# Shaping an antibody to a helical patch on a ketosteroid isomerase homolog

A lysine at the end of a helix, with an aspartate about one turn away, marked the site addressed here on a ketosteroid isomerase homolog from Parafilimonas. Beyond it, a short loop led into a more hydrophobic helix.

Target sequence: MLMAATVNAAFSQNDDKANVLAVERNVADAFSKHSIPTLLAIFTDDATIITPSGQLITKQQLQHRAQPINGLTLSDMQVKIKGNIAIVTGMQTETGKDASGGPYSLKSYFTDVLERKNGAWLITASQATPVQ

Starting antibody Fv: VH: DVQLQESGPSLVKPSQTLSLTCSVTGDSSTDYEWSWIRKFPGNRLEYMGYVLLGGITNYNPSLKSRISITRDTSKNQYYLDLNSVTTEDTATYYCANGYLEYWGQGTLVTVSA VL: DIVLTQSPATLSVTPGNSVSLSCRASQSISRYLHWYQQKSHESPRLLIKYASELESGIPSRFRGRGRGTRFRLSINSVETEDFGMYFCQQNLNLPLTFGGGTKLEIK

Structure prediction before any mutation:
């Protein structure tokens, strides 16, 4: 039974950068579209996430978010490939509603760490730090 | 405007592989996830799975290892292969973007000897 | 799998009257429920996303509400173009699942 993601196993370094950037864009898209099942598929099972508010959460905790974001855009991404590990830095802009229902917009620098598993790049650590 | 068009055979014999193509036209630059859904006789809808930018897939466990969803970014096409079909796979097959916001017109595939 | 149960199976209404359609989930899905309309020989059309957000281009006579396990789709002053099938769909857990549908037909 084939249950896992299928990825081309013969990637070059240029293909690796493109694939890693695709993962980042898929994350932003899934957040913006509130696609929780897709978000869970993009993170490793043991992934750790530090939100812009300083919360340390697991990917399973994403399933239970009460206040979804309305949009997430990424810019200024730089990718470093270190074998089966990739490091992405960039800027993200998150929009949504806070607990009282008021709108917010938050810009943060982020660092994501990805690992190659079964020919696919998955996020295993993510941290965003708000910009003053 | 984004438009999706399914193409492929309308009749497939049992035990064969059902192969369908979804062609995407228009500005799809903000759509990174592409899905297949099918509607059985009697109006039951079943989500089959998706493919993401970069080739990441996720499949409905009910289809086990019979399903493969792939993409060709240069052609803006994505493909469904469902192997070892039976008459229970007779359905109208739709492609859609990942939010299921835009659907193709659907194509009826009948599995019959 | 998360099971979505829609009721009633068929709803007959005279144009101009209002209706409400029910969708119940077998477990909490928070607000991750969408509503679709499908007319004969057409593909499904997204109406409501995230329980209550009206999709762009959908008339304001459509309204969604609910959270957790109980959701409703309301249509105020039904128009002749509104007749057809209505499906709810959960977007919390894979596999994504759909309700069995409610047929809205002219009385």
């Amino acid at each position: 039974m084939l249950m896992a993601a299928t990825v081309n196993a013969a990637f070059s370094q240029n293909d690796d950068k493109a694939n890693v950037l695709a993962v980042e864009r898929n994350v932003a898209d899934a957040f913006s579209k509130h696609s929780i099942p897709t978000l869970l598929a993009i993170f490793t099972d043991d992934a750790t996430i530090i939100t812009p508010s300083g919360q340390l959460i697991t990917k399973q905790q994403l399933q239970h978010r009460a206040q979804p974001i309305n949009g997430l855009t990424l810019s200024d991404m730089q990718v470093k490939i270190k074998g089966n590990i990739a490091i992405v830095t960039g800027m993200q802009t998150e929009t949504g509603k806070d607990a009282s229902g008021g709108p917010y917009s938050l810009k943060s620098y982020f660092t994501d760490v990805l690992e190659r598993k079964n020919g696919a790049w998955l996020i295993t650590a993510s941290q965003a730090t708000p910009v003053q | 405007d984004v438009q999706l068009q399914e193409s492929g055979p309308s009749l497939v014999k049992p035990s064969q592989t059902l192969s369908l193509t979804c062609s995407v036209t228009g500005d799809s630059s903000t759509d990174y996830e592409w899905s297949w859904i099918r509607k059985f006789p009697g109006n039951r809808l079943e989500y089959m799975g998706y493919v993401l930018l970069g080739g990441i897939t996720n499949y409905n466990p009910s289809l086990k290892s019979r399903i493969s969803i792939t993409r060709d970014t240069s052609k803006n096409q994505y493909y469904l292969d469902l192997n070892s079909v039976t008459t229970e796979d007779t359905a109208t097959y739709y492609c859609a973007n990942g939010y299921l916001e835009y659907w193709g017109q659907g194509t009826l595939v009948t599995v019959s000897a | 799998d998360i099971v979505l149960t829609q009721s009633p199976a068929t709803l007959s209404v005279t144009p101009g009257n209002s209706v409400s359609l029910s969708c119940r989930a077998s477990q909490s899905i928070s607000r991750y429920l969408h509503w679709y309309q499908q007319k004969s020989h057409e593909s499904p059309r997204l109406l409501i996303k995230y329980a209550s957000e009206l999709e762009s281009g959908i008339p304001s006579r459509f309204r969604g509400r609910g959270r957790g396990t109980r959701f409703r789709l309301s249509i105020n002053s039904v128009e002749t173009e509104d007749f057809g099938m209505y499906f709810c769909q959960q977007n919390l857990n894979l596999p994504l699942t759909f309700g069995g549908g409610t047929k809205l037909e002219i009385k």

Residues are numbered sequentially along each chain. All structures and effects on binding were computed, not measured.

At the start, the antibody's heavy chain lay against target Asn26, Asp29, Lys33 and Thr38, while its light chain covered target His34, Ile36, Pro37 and Gln63. Each trial made a substitution in the working design, the best so far, and was judged against it.

## CDR-H2 beside target Asn26

The first trial made heavy-chain Leu53→Ser. The leucine had rested against target Ala22, and its backbone had hydrogen-bonded to target Asn26. The substitution was predicted to be tolerated, without gain, and was not kept. Serine bonded to Asn26 but gave up Ala22, suggesting that this small hydrophobic contact was dispensable.

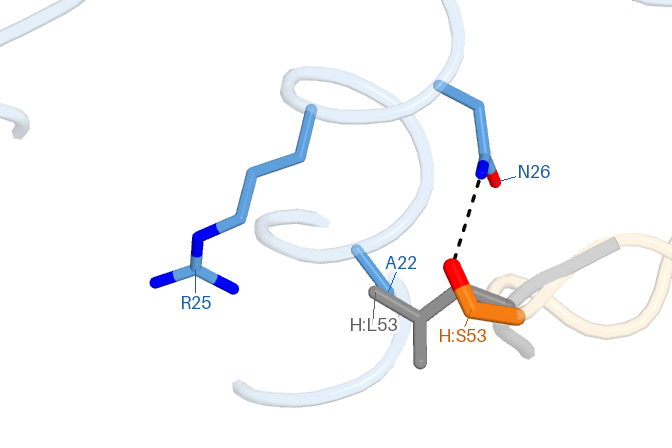
Heavy-chain Leu53→Ser, with the old side chain gray, the new one orange, and target Ala22, Arg25 and Asn26 blue. These views use one predicted model apiece and draw its polar contacts as dashes; the text goes by what most predictions agree on, which may be fewer bonds.

## The light chain around target His34 and Ile36

Light-chain Tyr32→Trp replaced a CDR-L1 ring that lay on target Ile36. The variant was a far better predicted binder and became the working design. Tryptophan retained Ile36, reached target Gln63 and Gln67, and hydrogen-bonded to Gln63. Its broader ring probably spanned the gap between these target segments, although heavy-chain contacts shifted too.

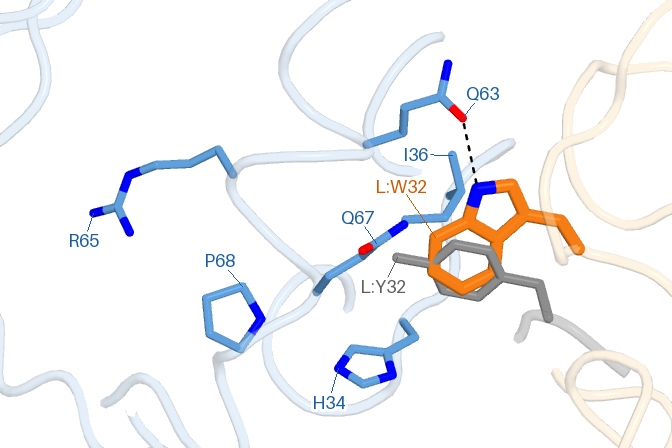
Light-chain Tyr32→Trp with target Ile36, Gln63 and Gln67.

In CDR-L2, light-chain Tyr50→Leu changed a residue that leaned on target His34 and hydrogen-bonded to the backbone of target Lys33. This was computed to be strongly unfavorable, and tyrosine stayed. Leucine still met His34 but lacked the hydrogen bond. A branched aliphatic group may have been a poor replacement for a flat ring against histidine.

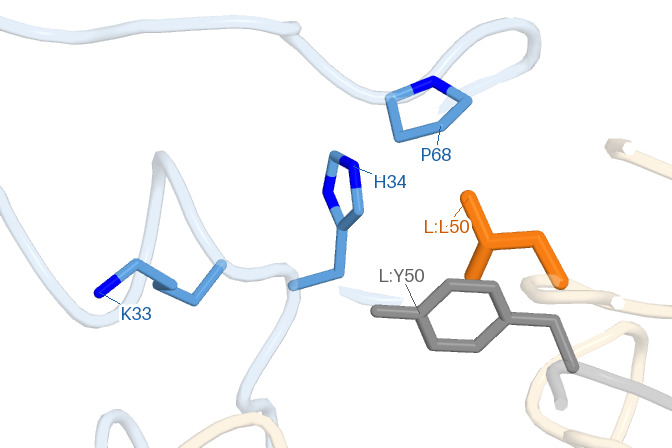
Light-chain Tyr50→Leu with target Lys33, His34 and Pro68.

## The heavy chain near target Asp29 and Lys33

Heavy-chain Gly98→Asp added a carboxylate in CDR-H3, where glycine had made no lasting contact with the target. In this working design it was predicted to be severely damaging and was set aside. The complex could not be modelled reliably, so no contacts were available to explain the result.

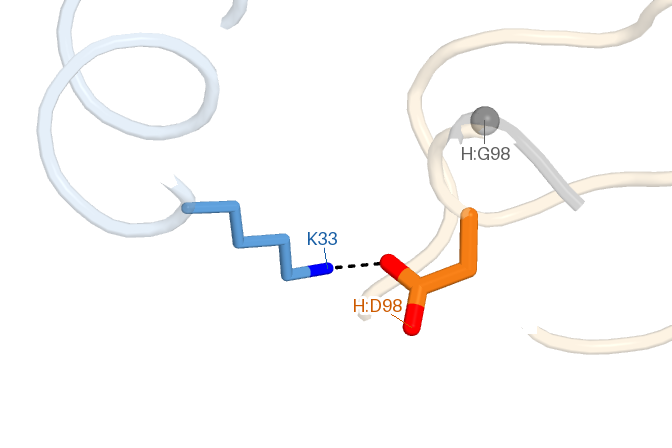
Heavy-chain Gly98→Asp with target Lys33.

Heavy-chain Tyr32→Leu altered a CDR-H1 residue lying across target Arg25 and Asp29. The result, a much poorer predicted binder, was discarded. Leucine touched the same residues, although hydrogen bonds to target Ser35 and Gln63 disappeared elsewhere. A wholly nonpolar side chain may have suited this charged surface badly.

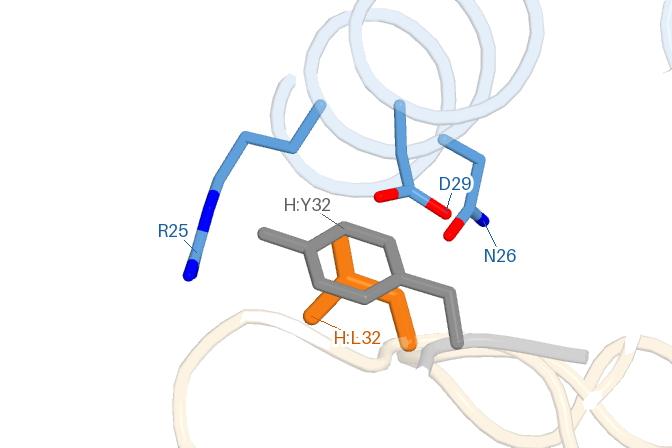
Heavy-chain Tyr32→Leu with target Arg25, Asn26 and Asp29.

## The margins of the interface

Light-chain Leu92→Phe enlarged a CDR-L3 residue that only grazed target Ile36, Pro37, Leu40 and Gln63. It was computed to be unfavorable, so leucine remained. Phenylalanine settled against target Gln63 and His64, and its backbone bonded to Gln63, but light-chain Trp32 lost its own bond to that glutamine. The new contacts may have come at the expense of a better arrangement.

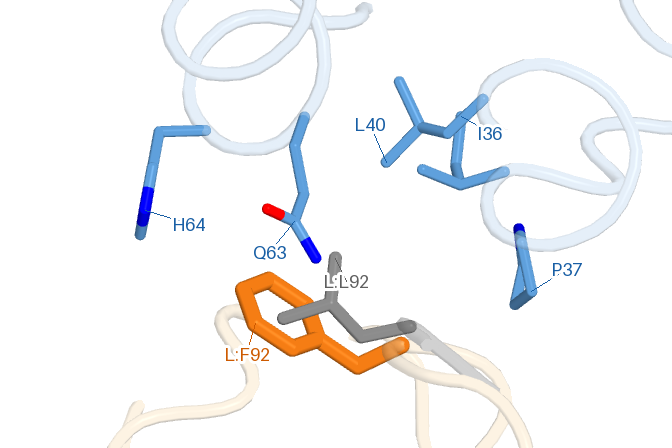
Light-chain Leu92→Phe with target Ile36, Pro37, Gln63 and His64.

Heavy-chain Asp31→Asn neutralized a CDR-H1 residue in glancing contact with target Lys33. Predicted to be highly damaging, it was dropped. No dependable binding geometry emerged. Since the two side chains are similar in size, the charge may have mattered, perhaps by attracting the lysine from a distance.

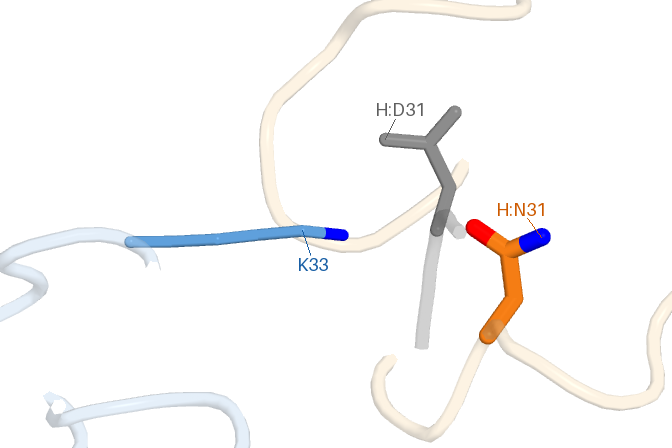
Heavy-chain Asp31→Asn with target Lys33.

In CDR-H2, heavy-chain Asn58→Pro replaced a residue that brushed target Ala41. This gave a far poorer predicted binder and was not adopted. Proline brushed Ala41 too, but neighboring contacts rearranged, and heavy-chain Glu33 came near the like charge of target Asp29. Proline's constrained backbone may have distorted the region.

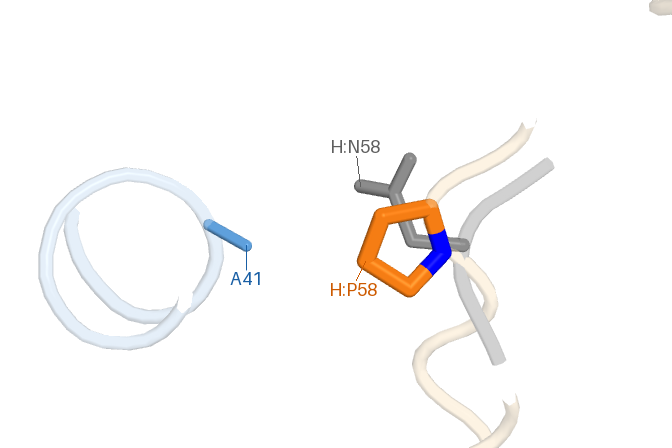
Heavy-chain Asn58→Pro with target Ala41.

## Side chains along target His34 to Ala41

Light-chain Trp32→Phe revisited the ring that touched target Ile36, Gln63 and Gln67 and bonded to Gln63. The substitution was computed to be very unfavorable, and tryptophan was retained. The antibody could not be placed with confidence. Having neither the indole's reach nor the hydrogen-bond donor of tryptophan or tyrosine, phenylalanine plausibly matched this partly polar surface poorly.

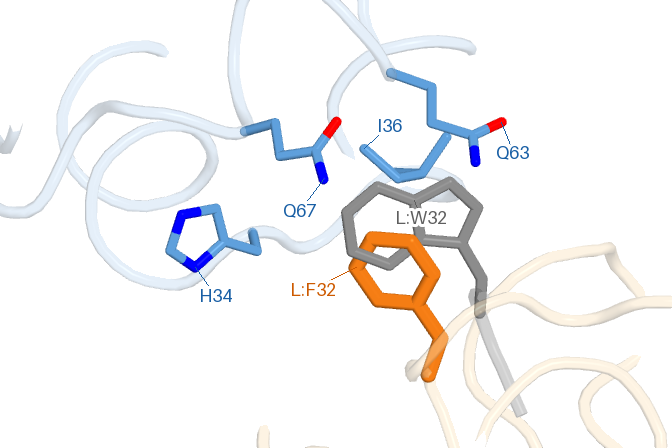
Light-chain Trp32→Phe with target Ile36, Gln63 and Gln67.

Heavy-chain Tyr50→Phe removed the hydroxyl from a CDR-H2 ring resting on target Thr38. It was predicted to be advantageous and joined the working design. The ring now met target Ala41, as did heavy-chain Ile56, while heavy-chain Leu52 reached target Ile42. Closer hydrophobic packing apparently outweighed the loss of hydrogen bonds to target Ser35 and Asn26.

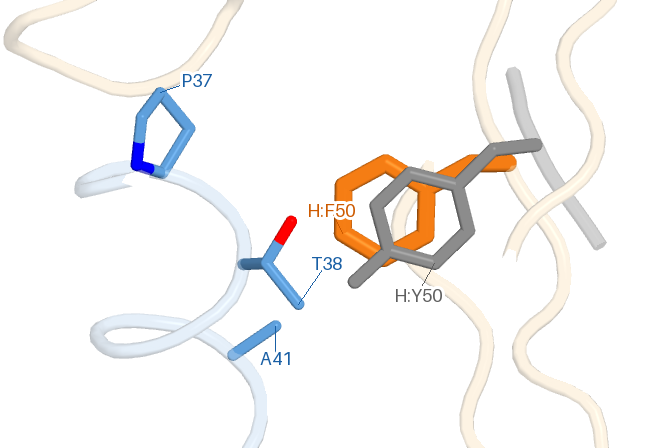
Heavy-chain Tyr50→Phe with target Pro37, Thr38 and Ala41.

Heavy-chain Asn58→Phe returned to the asparagine skimming target Ala41. Predicted binding was essentially unchanged, and asparagine stayed. Phenylalanine found no steady partner on the target, suggesting that proline's earlier effect arose from the backbone rather than from a lost side-chain contact.

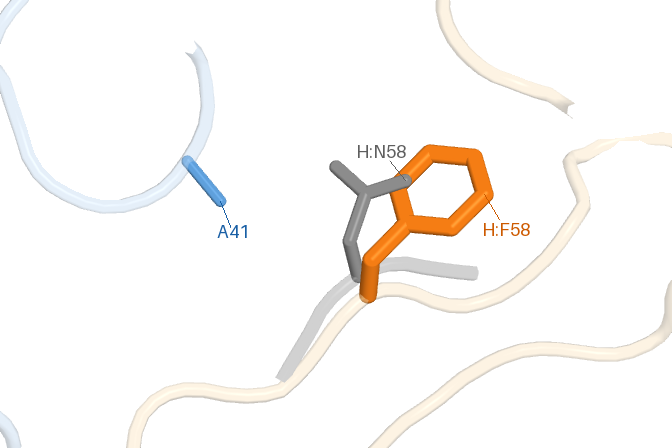
Heavy-chain Asn58→Phe with target Ala41.

Light-chain Tyr50→Trp enlarged the ring that touched target His34 and bonded to the target Lys33 backbone. It was predicted to be tolerated but was not carried forward. Like leucine, tryptophan kept His34 and lost the hydrogen bond. Their different outcomes implied that an aromatic face mattered more than that bond.

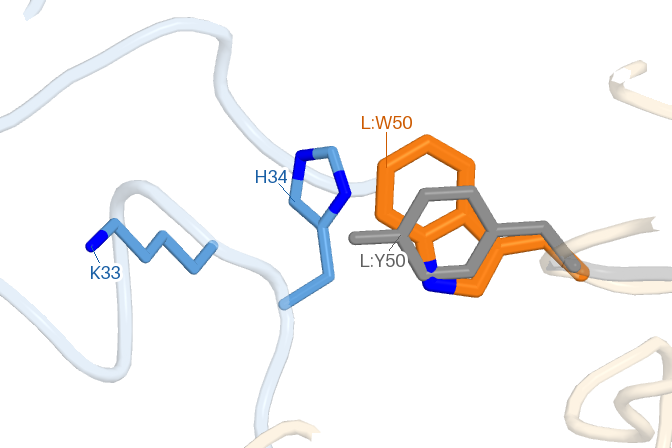
Light-chain Tyr50→Trp with target Lys33 and His34.

## CDR-H1 over target Arg25

Heavy-chain Tyr32→Arg put a positive charge where tyrosine now covered target Arg25, Asn26 and Asp29. The computed effect was about neutral, leaving the working design unaltered. Arginine kept only Arg25, while heavy-chain Glu101 formed a salt bridge with target Lys33. Gains and losses may have cancelled.

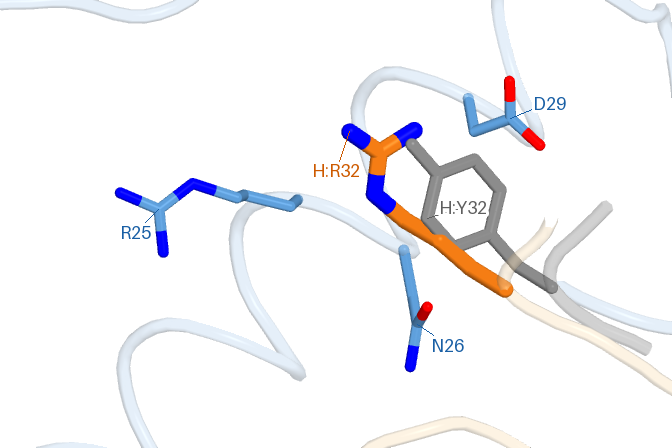
Heavy-chain Tyr32→Arg with target Arg25, Asn26 and Asp29.

Heavy-chain Tyr32→Asn placed a small amide over the same patch. This variant was neither a better nor a poorer predicted binder, and tyrosine remained. Asparagine scarcely reached those residues. Polarity thus seemed more important than bulk here, although leucine had been tested in an earlier working design.

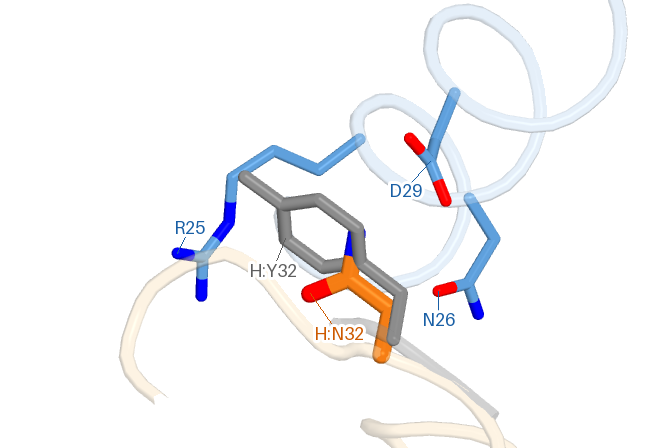
Heavy-chain Tyr32→Asn with target Arg25, Asn26 and Asp29.

## The heavy chain between target Lys33 and Ile42

Heavy-chain Leu52→Lys introduced a charge where leucine nestled against target Thr38 and Ile42. It was computed to be strongly unfavorable and was rejected. No trustworthy model of the complex resulted, but the cost of burying an ammonium group against a largely nonpolar surface was a likely cause.

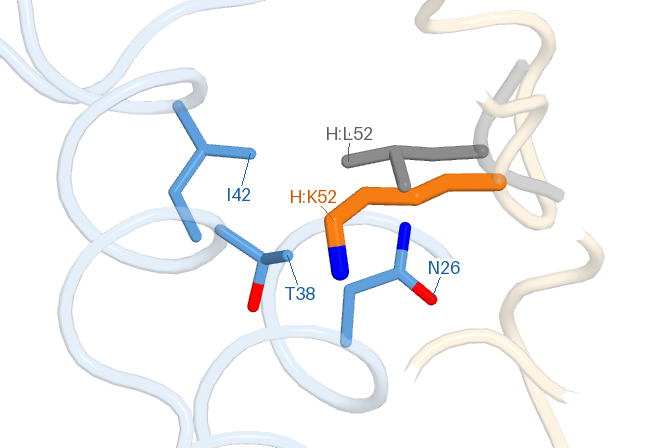
Heavy-chain Leu52→Lys with target Asn26, Thr38 and Ile42.

Heavy-chain Gly98→Asp was tried again, with the glycine still lacking any steady target contact. The variant was a better predicted binder and became the working design. Aspartate formed a salt bridge with target Lys33, and neighboring heavy-chain Tyr99 gained a hydrogen bond to target Asn26 and contact with target Thr38. These gains presumably outweighed repulsion from nearby target Asp29. Only heavy-chain Tyr50→Phe distinguished this trial from the earlier attempt, so the predicted effect of aspartate appeared to depend on a residue in another CDR.

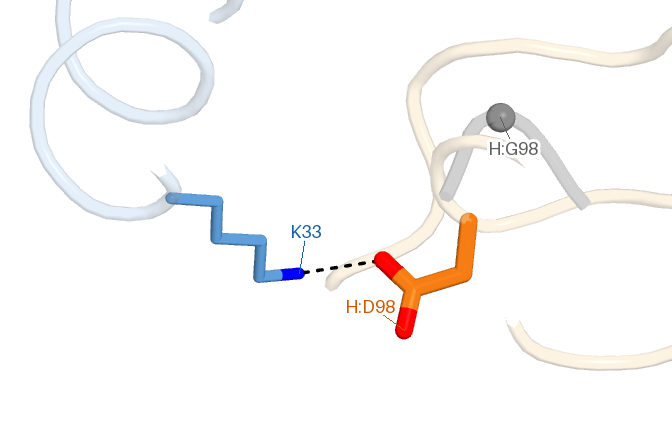
Heavy-chain Gly98→Asp with target Lys33.

## The interface as a whole

The best design combined light-chain Tyr32→Trp with heavy-chain Tyr50→Phe/Gly98→Asp. It was a far better predicted binder than the start, and its interface was modelled with confidence.

Final sequence: VH: DVQLQESGPSLVKPSQTLSLTCSVTGDSSTDYEWSWIRKFPGNRLEYMGFVLLGGITNYNPSLKSRISITRDTSKNQYYLDLNSVTTEDTATYYCANDYLEYWGQGTLVTVSA VL: DIVLTQSPATLSVTPGNSVSLSCRASQSISRWLHWYQQKSHESPRLLIKYASELESGIPSRFRGRGRGTRFRLSINSVETEDFGMYFCQQNLNLPLTFGGGTKLEIK

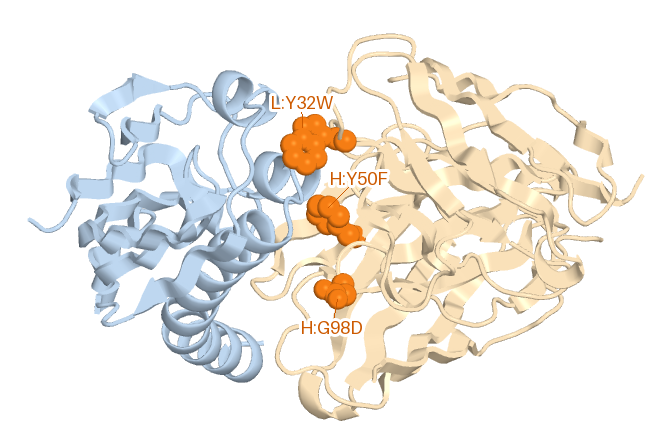
The final complex, with the target pale blue, the antibody pale orange, and side chains that differ from the start as orange spheres.

On the light chain, the predictions favored large aromatic residues: tyrosine or tryptophan at position 50 against target His34, and tryptophan at position 32. In the final model, light-chain Trp32 touched target His34, Ile36 and Pro68 without bonding to Gln63, so its breadth may have been its more lasting asset.

On the heavy chain, they favored nonpolar Phe50 and Leu52 against target Thr38, Ala41 and Ile42, and acidic Asp31 and Asp98 near target Lys33, with Asp98 helping only alongside Phe50. Heavy-chain position 32 accepted varied side chains bearing a polar group.

The predictions argued against leucine at light-chain 50 or heavy-chain 32, phenylalanine at light-chain 32 or 92, proline at heavy-chain 58, lysine at heavy-chain 52, and removal of the charge at heavy-chain 31.